Side-chain replacements in an antibody Fv against a NifX family protein

The target is a predicted Fe-Mo cluster-binding protein of the NifX family, from Halodesulfovibrio.

Target sequence: MKIAVAARKRNDDYIVEPVFGRADMFVLVEQEGDQRVIQVNPYRDDPEAAGRKVAQWLIKEGVTAVLCGDVGAKTRFYLSEGGVFSGIGYDGTVDEALQRYFAS

Starting Fv, with the heavy chain (HC) and light chain (LC) each numbered sequentially: VH: QVQLVQSGAEVKKPGSSVKVSCKASGGTFTDYFISWVRQAPGQGLEYLGEVDPHSGNTNYNKKFKGRVTITADKSTSTAYMELSSLRSEDTAVYYCARRSIFPLEGGASDFYWGQGTMVTVSS VL: DVVMTQSPLSLPVTLGQPASISCRSSQSRFADFLRLILNWFQQRPGQSPRRLIYKGSNRDSGVPDRFSGSGSGTDFTLKISRVEAEDVGVYYCMQLLGRTLTFGQGTKLEIK

Backbone model:
Amino acid sequence: MKIAVAARKRNDDYIVEPVFGRADMFVLVEQEGDQRVIQVNPYRDDPEAAGRKVAQWLIKEGVTAVLCGDVGAKTRFYLSEGGVFSGIGYDGTVDEALQRYFAS
Amino acid sequence: QVQLVQSGAEVKKPGSSVKVSCKASGGTFTDYFISWVRQAPGQGLEYLGEVDPHSGNTNYNKKFKGRVTITADKSTSTAYMELSSLRSEDTAVYYCARRSIFPLEGGASDFYWGQGTMVTVSS
Amino acid sequence: DVVMTQSPLSLPVTLGQPASISCRSSQSRFADFLRLILNWFQQRPGQSPRRLIYKGSNRDSGVPDRFSGSGSGTDFTLKISRVEAEDVGVYYCMQLLGRTLTFGQGTKLEIK
């Protein structure tokens, strides 16, 4: 199980991003190993289809869930086709988002 | 030319396991998912699960929870489906199929079936 | 759990006449997009299935233009404008969502 949290860095914290395709980075959390990997979003500035490109990238990374403020309807469908749960309405720190996700 | 060649027919006793192979040729093995579908005599098609040959990542039909294991060997371009704790109800033709990783981006000629493997479970 | 429901399950047709097969998805989410993941397959007697239609209406390579797919929302249709002898077989709709291939029950087409 691998979870991707759309994020930006603010001082000492990582904060959940409001827009999936335009996030600065993704915090990848694997159930095994207890490690976090930070990956910069290579598509953040793409003029078109940023959400689709991010979704494809995360699907190939074996991600099973995404946490973000919002994900567009077509992008949510694309993620769902690839078996990826779209967690929307998340905010605050990455740690707070993960705590909410695992408590649900 | 895309081709999926499956292993030969098998006769098994209840409680045993079967492992069916699916060798892919034509195209790049790791660019597509390999899905497994079965068909009992006179019945419809039933999805078992699939594997991403690149990562080994799998998805399984919950109905077969714990009985199905799907793997891929990149070095031989071959996928495998193992079904354990066989019952007479598992008697079926087992198909592999090759599908686009991203079907919404896919097009013509991106979905192929193997020839099928008959598995018979009888005492 | 998604269920794909086909109608009719048995379809006797006179050679040269049209045939129509319906398929409905129980998926209530994503209705505006379901066509894009809707496929039709033909299985001739004793053969593996082959894809006829992808994305609801696109014919796969080598599929005769007498086959057409249509539909929107949760309701889809496969049509054969003039049935030929080689069209005998079972037809399946399939929806690919959540990495899961969900097939309809099948429609057995026969020449009467």

All structures and binding effects described here are predicted by computation, and none has been measured.

Q: Relative to the starting design, which is the first running best, is the LC F33L mutant predicted to be a tighter or a looser binder?

A: Neither; predicted affinity is about the same. LC F33 lies against A73, K74 and F77 on a target helix, whereas leucine reaches only F77. A hydrophobic contact with F77 may therefore be the part that matters most. The replacement is not carried forward.

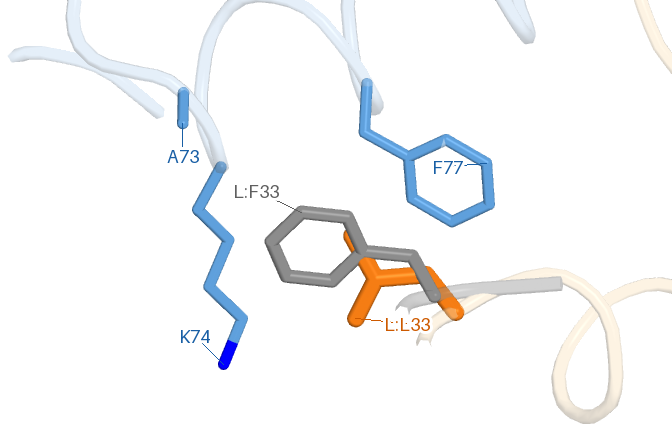
LC F33L beside target A73, K74 and F77, with the old side chain in gray, the new one in orange and target residues in blue. Each close-up shows one of several predicted models, with close polar atoms joined by dashes; the text goes by what most predictions agree on, which may be fewer bonds.

Q: If a mutant with HC F102M and LC F33Y were built, would it be expected to beat the running best?

A: Probably not; it is predicted to fall far short. HC F102 normally rests among target Q56, I59, K60 and Y78, and LC F33 covers target A73, K74 and F77. The mutant cannot be placed reliably on the target. Flexible methionine may be a poor substitute for a flat ring, or the tyrosine hydroxyl may fit badly, but their effects cannot be separated.

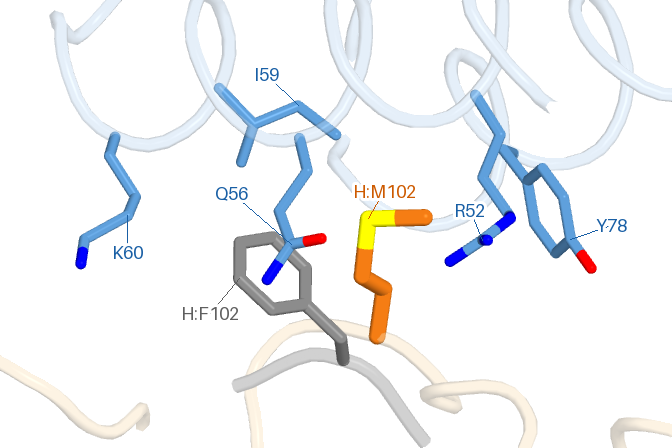
HC F102M with target R52, Q56, I59, K60 and Y78.

Q: Does HC P103A leave predicted binding better or worse than that of the running best?

A: Much worse. The proline, in CDR-H3, touches target E81, and with alanine no dependable binding arrangement emerges. Proline restricts the backbone, so this replacement on its own may loosen the loop, though the contacts do not establish that.

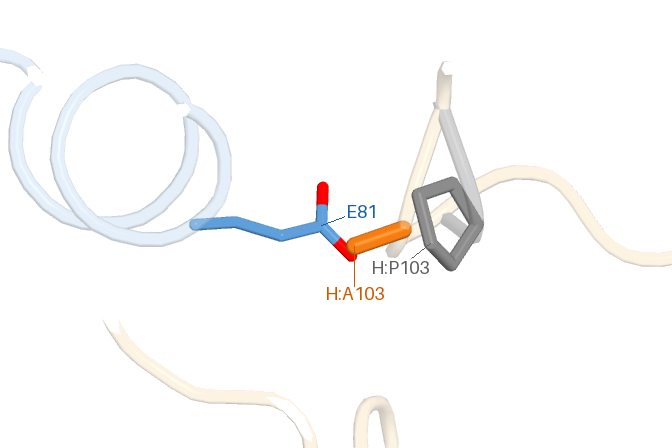
HC P103A near target E81, overlaid on the earlier design's pose.

Q: Following HC L104F, how does modelled binding compare with the running best?

A: It is far weaker. The leucine nestles against target F77, Y78 and E81, while its backbone forms a hydrogen bond to E81. The new contacts are uncertain, but a larger, rigid ring may not fit this space without displacing that backbone.

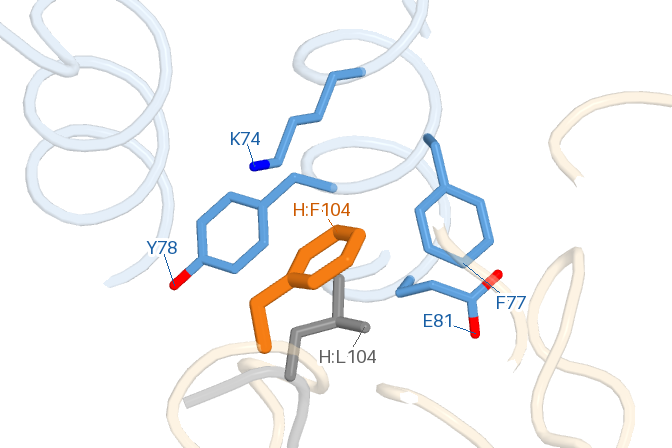
HC L104F among target K74, F77, Y78 and E81.

Q: True or false: HC E105S is expected to cost the binder some of its binding.

A: True, and the predicted loss is large. HC E105 forms a salt bridge with target R52. Serine has neither the charge nor the reach of glutamate, and either could matter, since the mutant has no clear position on the target.

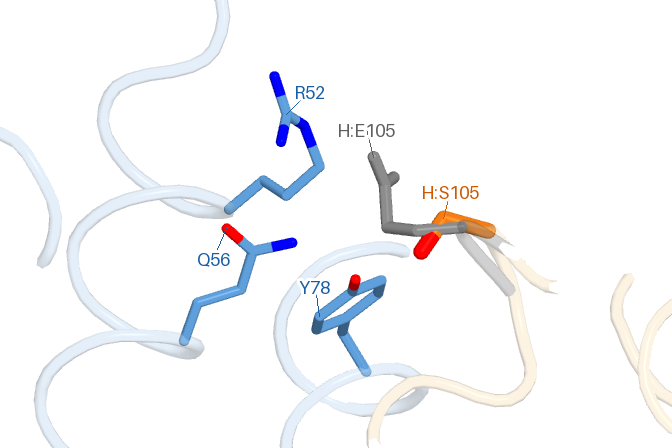
HC E105S overlaid on the earlier design's pose, with target R52, Q56 and Y78.

Q: Is the mutant combining HC E105S and LC G98A computed to bind more tightly or more loosely than the running best?

A: Far more loosely. The charge that pairs with target R52 is again removed. LC G98 makes a backbone-to-backbone hydrogen bond with target S80, and the model is too uncertain to say whether alanine keeps it. Adding LC G98A evidently does not make up for HC E105S.

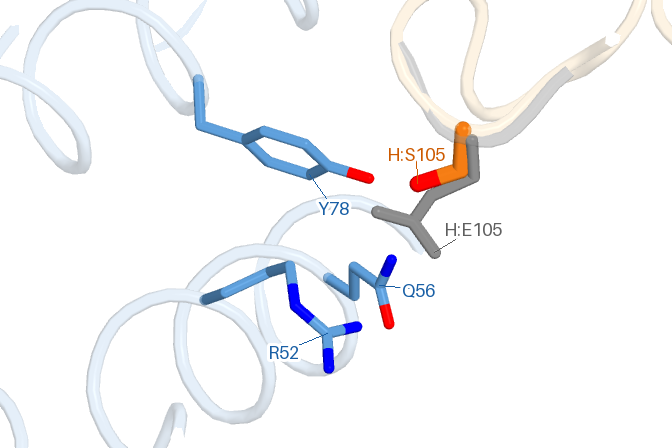
HC E105S near target R52, Q56 and Y78, with the mutant superimposed on the earlier pose.

Q: Would a mutant carrying HC P103K and LC L97G be expected to outdo the running best?

A: Probably not; its predicted binding is much poorer. HC P103 contacts target E81, and LC L97 leans on target F77 and S80. No trustworthy complex is found after the replacements. Glycine removes a hydrophobic side chain and both changes could make their loops more flexible, so either may be responsible.

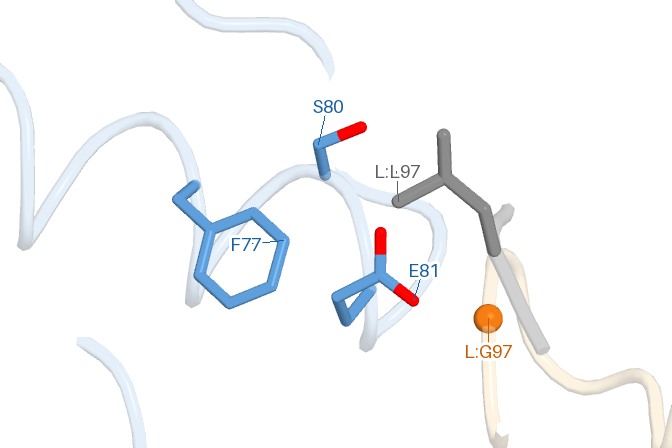
LC L97G beside target F77, S80 and E81.

Q: Tell me whether HC F102Y makes predicted binding better or worse.

A: Worse. Tyrosine retains the ring that meets target Q56, I59, K60 and Y78, but adds a hydroxyl. Its placement is unresolved. One possibility is that the hydroxyl is crowded or lacks a hydrogen-bond partner in this partly hydrophobic site.

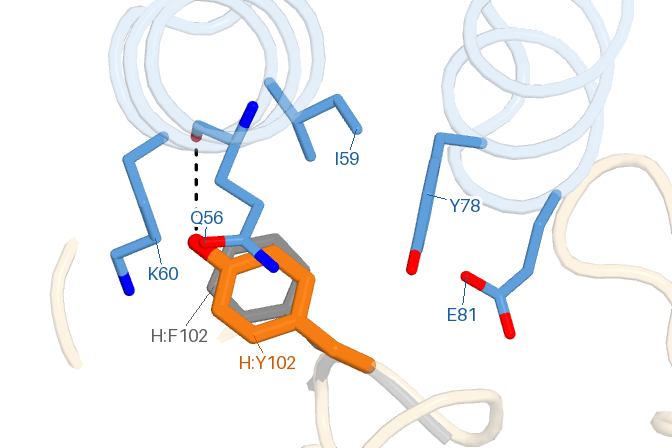
HC F102Y with target Q56, I59, K60, Y78 and E81.

Q: With HC F102I, how does the binder compare with the running best?

A: It is predicted to bind far less well, with no settled orientation on the target. Isoleucine is hydrophobic, but it is shorter than phenylalanine and branches near the backbone. Spanning the space between target I59 and Y78 seems to require the right shape as well as a nonpolar surface.

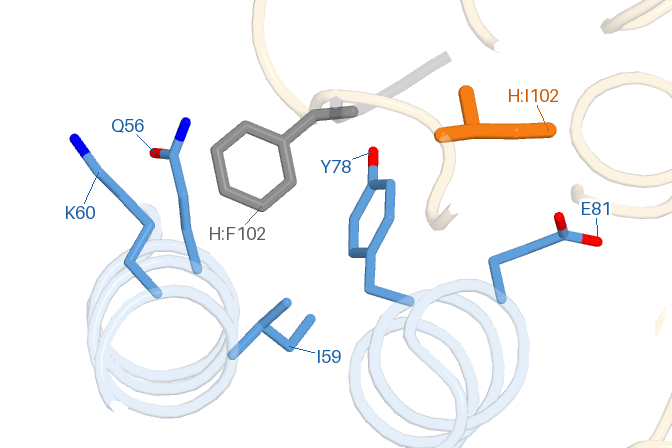
HC F102I among target Q56, I59, K60, Y78 and E81.

Q: True or false: LC L97Y together with LC R99T would reduce predicted binding.

A: True, by a wide margin. In CDR-L3, LC L97 contacts target F77 and S80, while LC R99 lies against target G82 and bonds to the E81 backbone through its own. The mutant's contacts cannot be assigned. Tyrosine may be too bulky, or branched threonine may disturb the backbone pairing, but neither is tested alone.

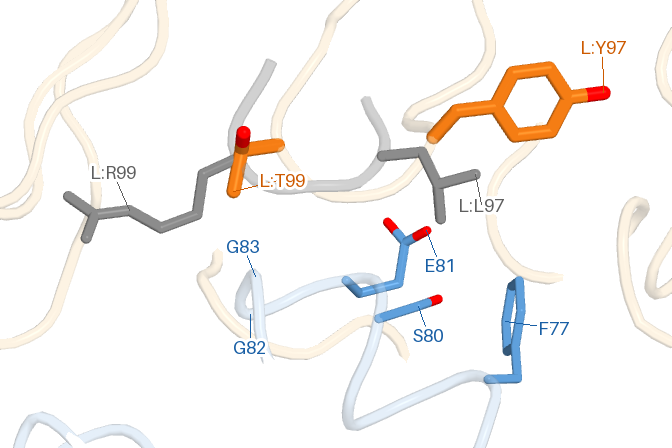
LC L97Y and LC R99T with target F77, S80, E81, G82 and G83.

Q: Relative to the running best, is LC F30Q modelled as a tighter or a looser binder?

A: A much looser one. LC F30 covers R76, F77 and S80 along the target helix. Glutamine offers a polar amide in place of that broad nonpolar face, which plausibly explains why no convincing fit is found.

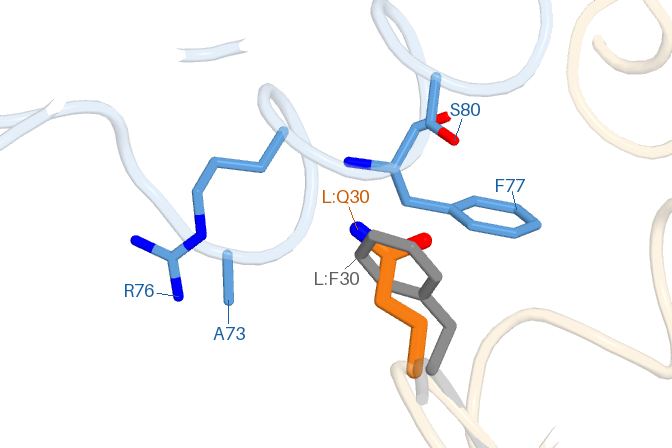
LC F30Q overlaid on the earlier pose, beside target A73, R76, F77 and S80.

Q: Assuming HC F102Y and HC P103E were made together, would the mutant beat the running best?

A: Probably not; computed binding drops sharply and the complex is poorly defined. HC F102Y is already unfavorable alone at the site around target I59 and Y78. Glutamate may add to the cost by putting a negative charge where proline touches the acidic target E81.

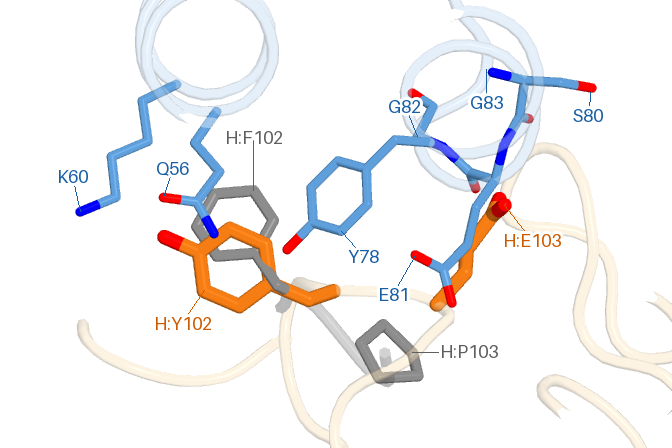
HC F102Y and HC P103E superimposed on the earlier pose, with target Q56, K60, Y78 and S80 through G83.

Q: Do HC F102S and HC P103Y leave the design better or worse at binding in the prediction?

A: Far worse, with no reliable picture of the new contacts. Serine is probably too small to replace the ring against target Q56, I59, K60 and Y78, and tyrosine adds bulk where proline meets target E81. How much each contributes is unknown.

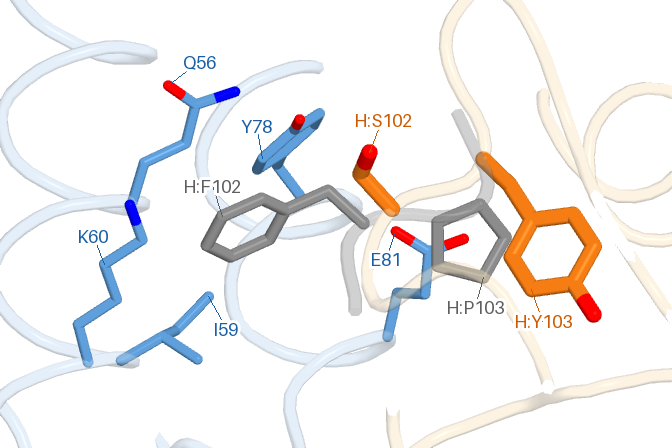
HC F102S and HC P103Y overlaid on the earlier pose, with target Q56, I59, K60, Y78 and E81.

Q: Following LC F33E, how does expected binding compare with the running best?

A: It is much weaker. Glutamate could in principle pair with target K74, but no well-defined complex supports this. The original ring also covers target A73 and F77. Since leucine is tolerated here, the position appears to need hydrophobic character more than a complementary charge.

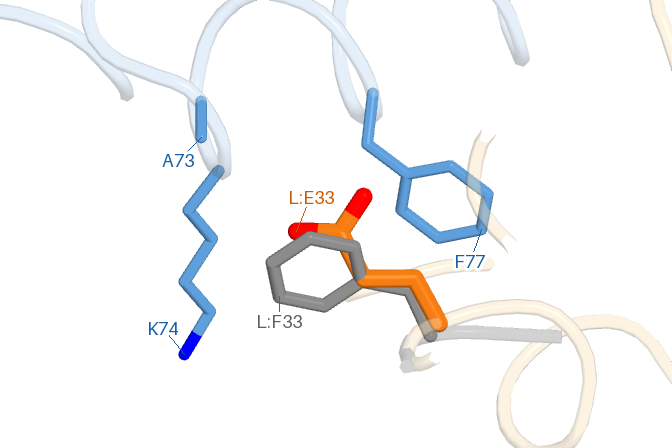
LC F33E superimposed on the earlier pose, near target A73, K74 and F77.

Q: True or false: combining HC P103A with LC G98A would cost some binding relative to the running best, which is still the starting design.

A: False; predicted binding improves, and this mutant becomes the running best. Where proline only rests against target E81, HC A103 forms a backbone hydrogen bond to it, plausibly because alanine has the amide hydrogen that proline lacks. LC A98 keeps the backbone bond to target S80.

The surrounding interface shifts too. HC H54 gains contact with target K60, HC I101 meets target Q56, and HC F102 trades target K60 for R52. HC L104 stops packing against target E81, and HC E105 loses its salt bridge to target R52, so that bridge is apparently dispensable here. HC P103A alone is strongly unfavorable, which suggests that it depends on LC G98A, perhaps because alanine steadies CDR-L3. LC G98A is never tested alone, so the gain belongs to the pair.

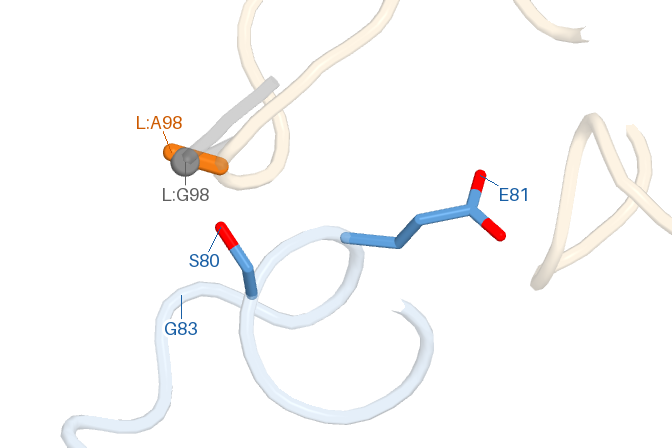
LC G98A with target S80, E81 and G83.

Q: Compared with this new running best, does adding LC F30L give a tighter or a looser predicted binder?

A: A far looser one. LC F30 now touches target F77 and S80, and leucine retains only F77. LC L97 also loses its contacts with target F77 and E81. Taken with the glutamine result, this suggests that the full ring is needed, perhaps partly to support neighboring contacts.

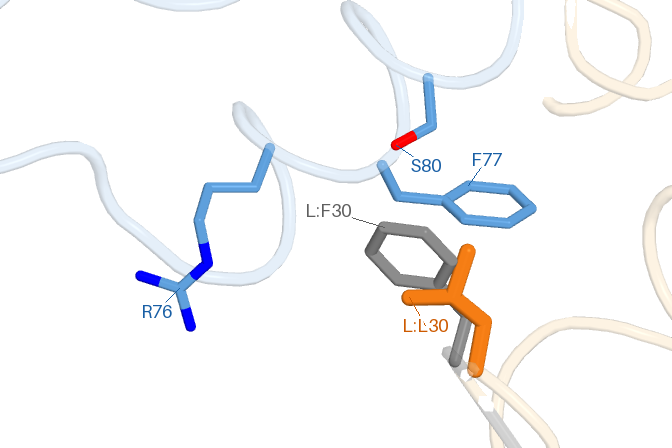
LC F30L beside target R76, F77 and S80.

Q: If HC H54D were built into the running best, would it be expected to bind the target better?

A: Most likely, yes; the predicted gain is large, and the replacement is carried forward. Histidine in CDR-H2 simply lies against target K60, whereas aspartate forms a salt bridge with it. HC S55 also comes into contact with that lysine, and HC N57 gains hydrogen bonds to the backbone of target I59 and K60. The charge pairing probably draws the loop onto the end of this helix.

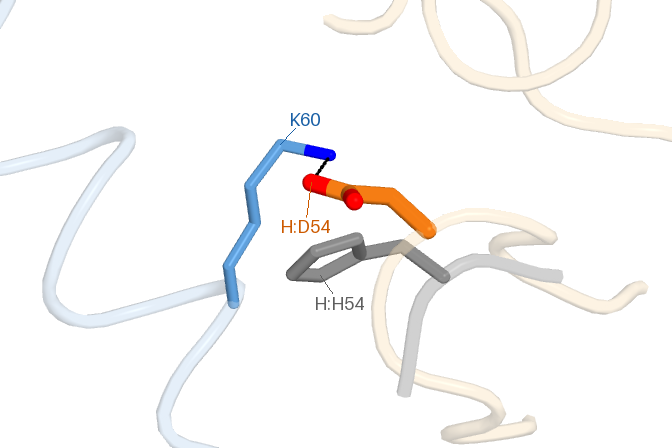
HC H54D next to target K60.

Q: Tell me whether LC F33G with LC R99H is predicted to bind better or worse than the running best.

A: Much worse. Glycine removes the ring covering target A73, K74 and F77. Histidine replaces the arginine that touches target G82 and pairs with the E81 backbone. The mutant's placement is uncertain, and although the lost hydrophobic contact fits the other LC F33 results, histidine may share the responsibility.

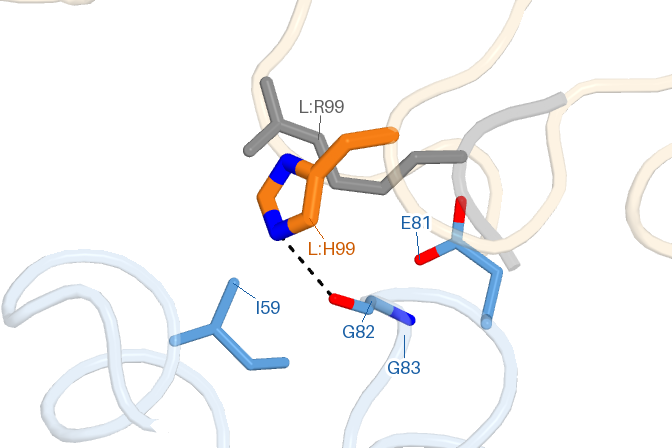
LC R99H with target I59, E81, G82 and G83.

The best design overall carries HC H54D, HC P103A and LC G98A, and is predicted to bind far better than the starting Fv.

Final sequence: VH: QVQLVQSGAEVKKPGSSVKVSCKASGGTFTDYFISWVRQAPGQGLEYLGEVDPDSGNTNYNKKFKGRVTITADKSTSTAYMELSSLRSEDTAVYYCARRSIFALEGGASDFYWGQGTMVTVSS VL: DVVMTQSPLSLPVTLGQPASISCRSSQSRFADFLRLILNWFQQRPGQSPRRLIYKGSNRDSGVPDRFSGSGSGTDFTLKISRVEAEDVGVYYCMQLLARTLTFGQGTKLEIK

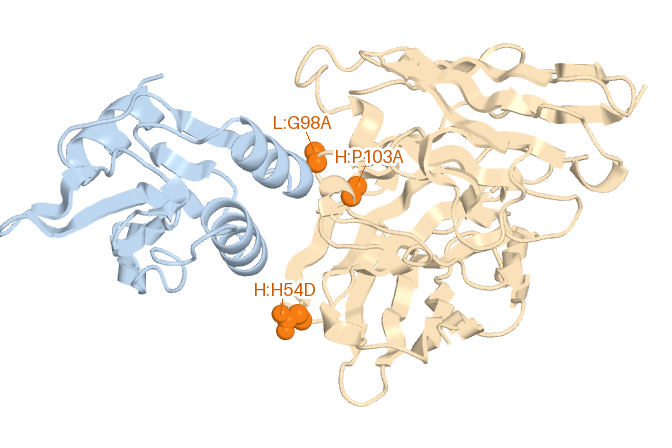
The whole final complex, with the target in pale blue, the binder in pale orange and side chains that differ from the start as orange spheres.

The predictions favor a binder that covers the target helix bearing F77 and Y78 with well-fitted hydrophobic side chains. Phenylalanine is preferred at HC 102, where it reaches across to target A55, Q56 and I59, and at LC 30, against target F77 and S80. Leucine suits HC 104, and LC 33 accepts phenylalanine or leucine. LC I37 and LC L97 complete the cover over target F77.

Around that core, the models favor acidic side chains facing target K60, which forms salt bridges with both HC D52 and HC D54 while HC N57 bonds to its backbone. Glutamate is preferred to serine at HC 105, and in the final complex it lies against target R52 and hydrogen-bonds to target Y78. Target S80 and E81 are held by backbone hydrogen bonds from HC A103, HC L104, LC A98 and LC R99, with the two alanines favored as a pair.

The predictions argue against changing the ring at HC 102 or LC 30, enlarging HC 104, putting an acid at LC 33, shortening HC 105 to serine, or replacing HC P103 without the accompanying alanine at LC 98.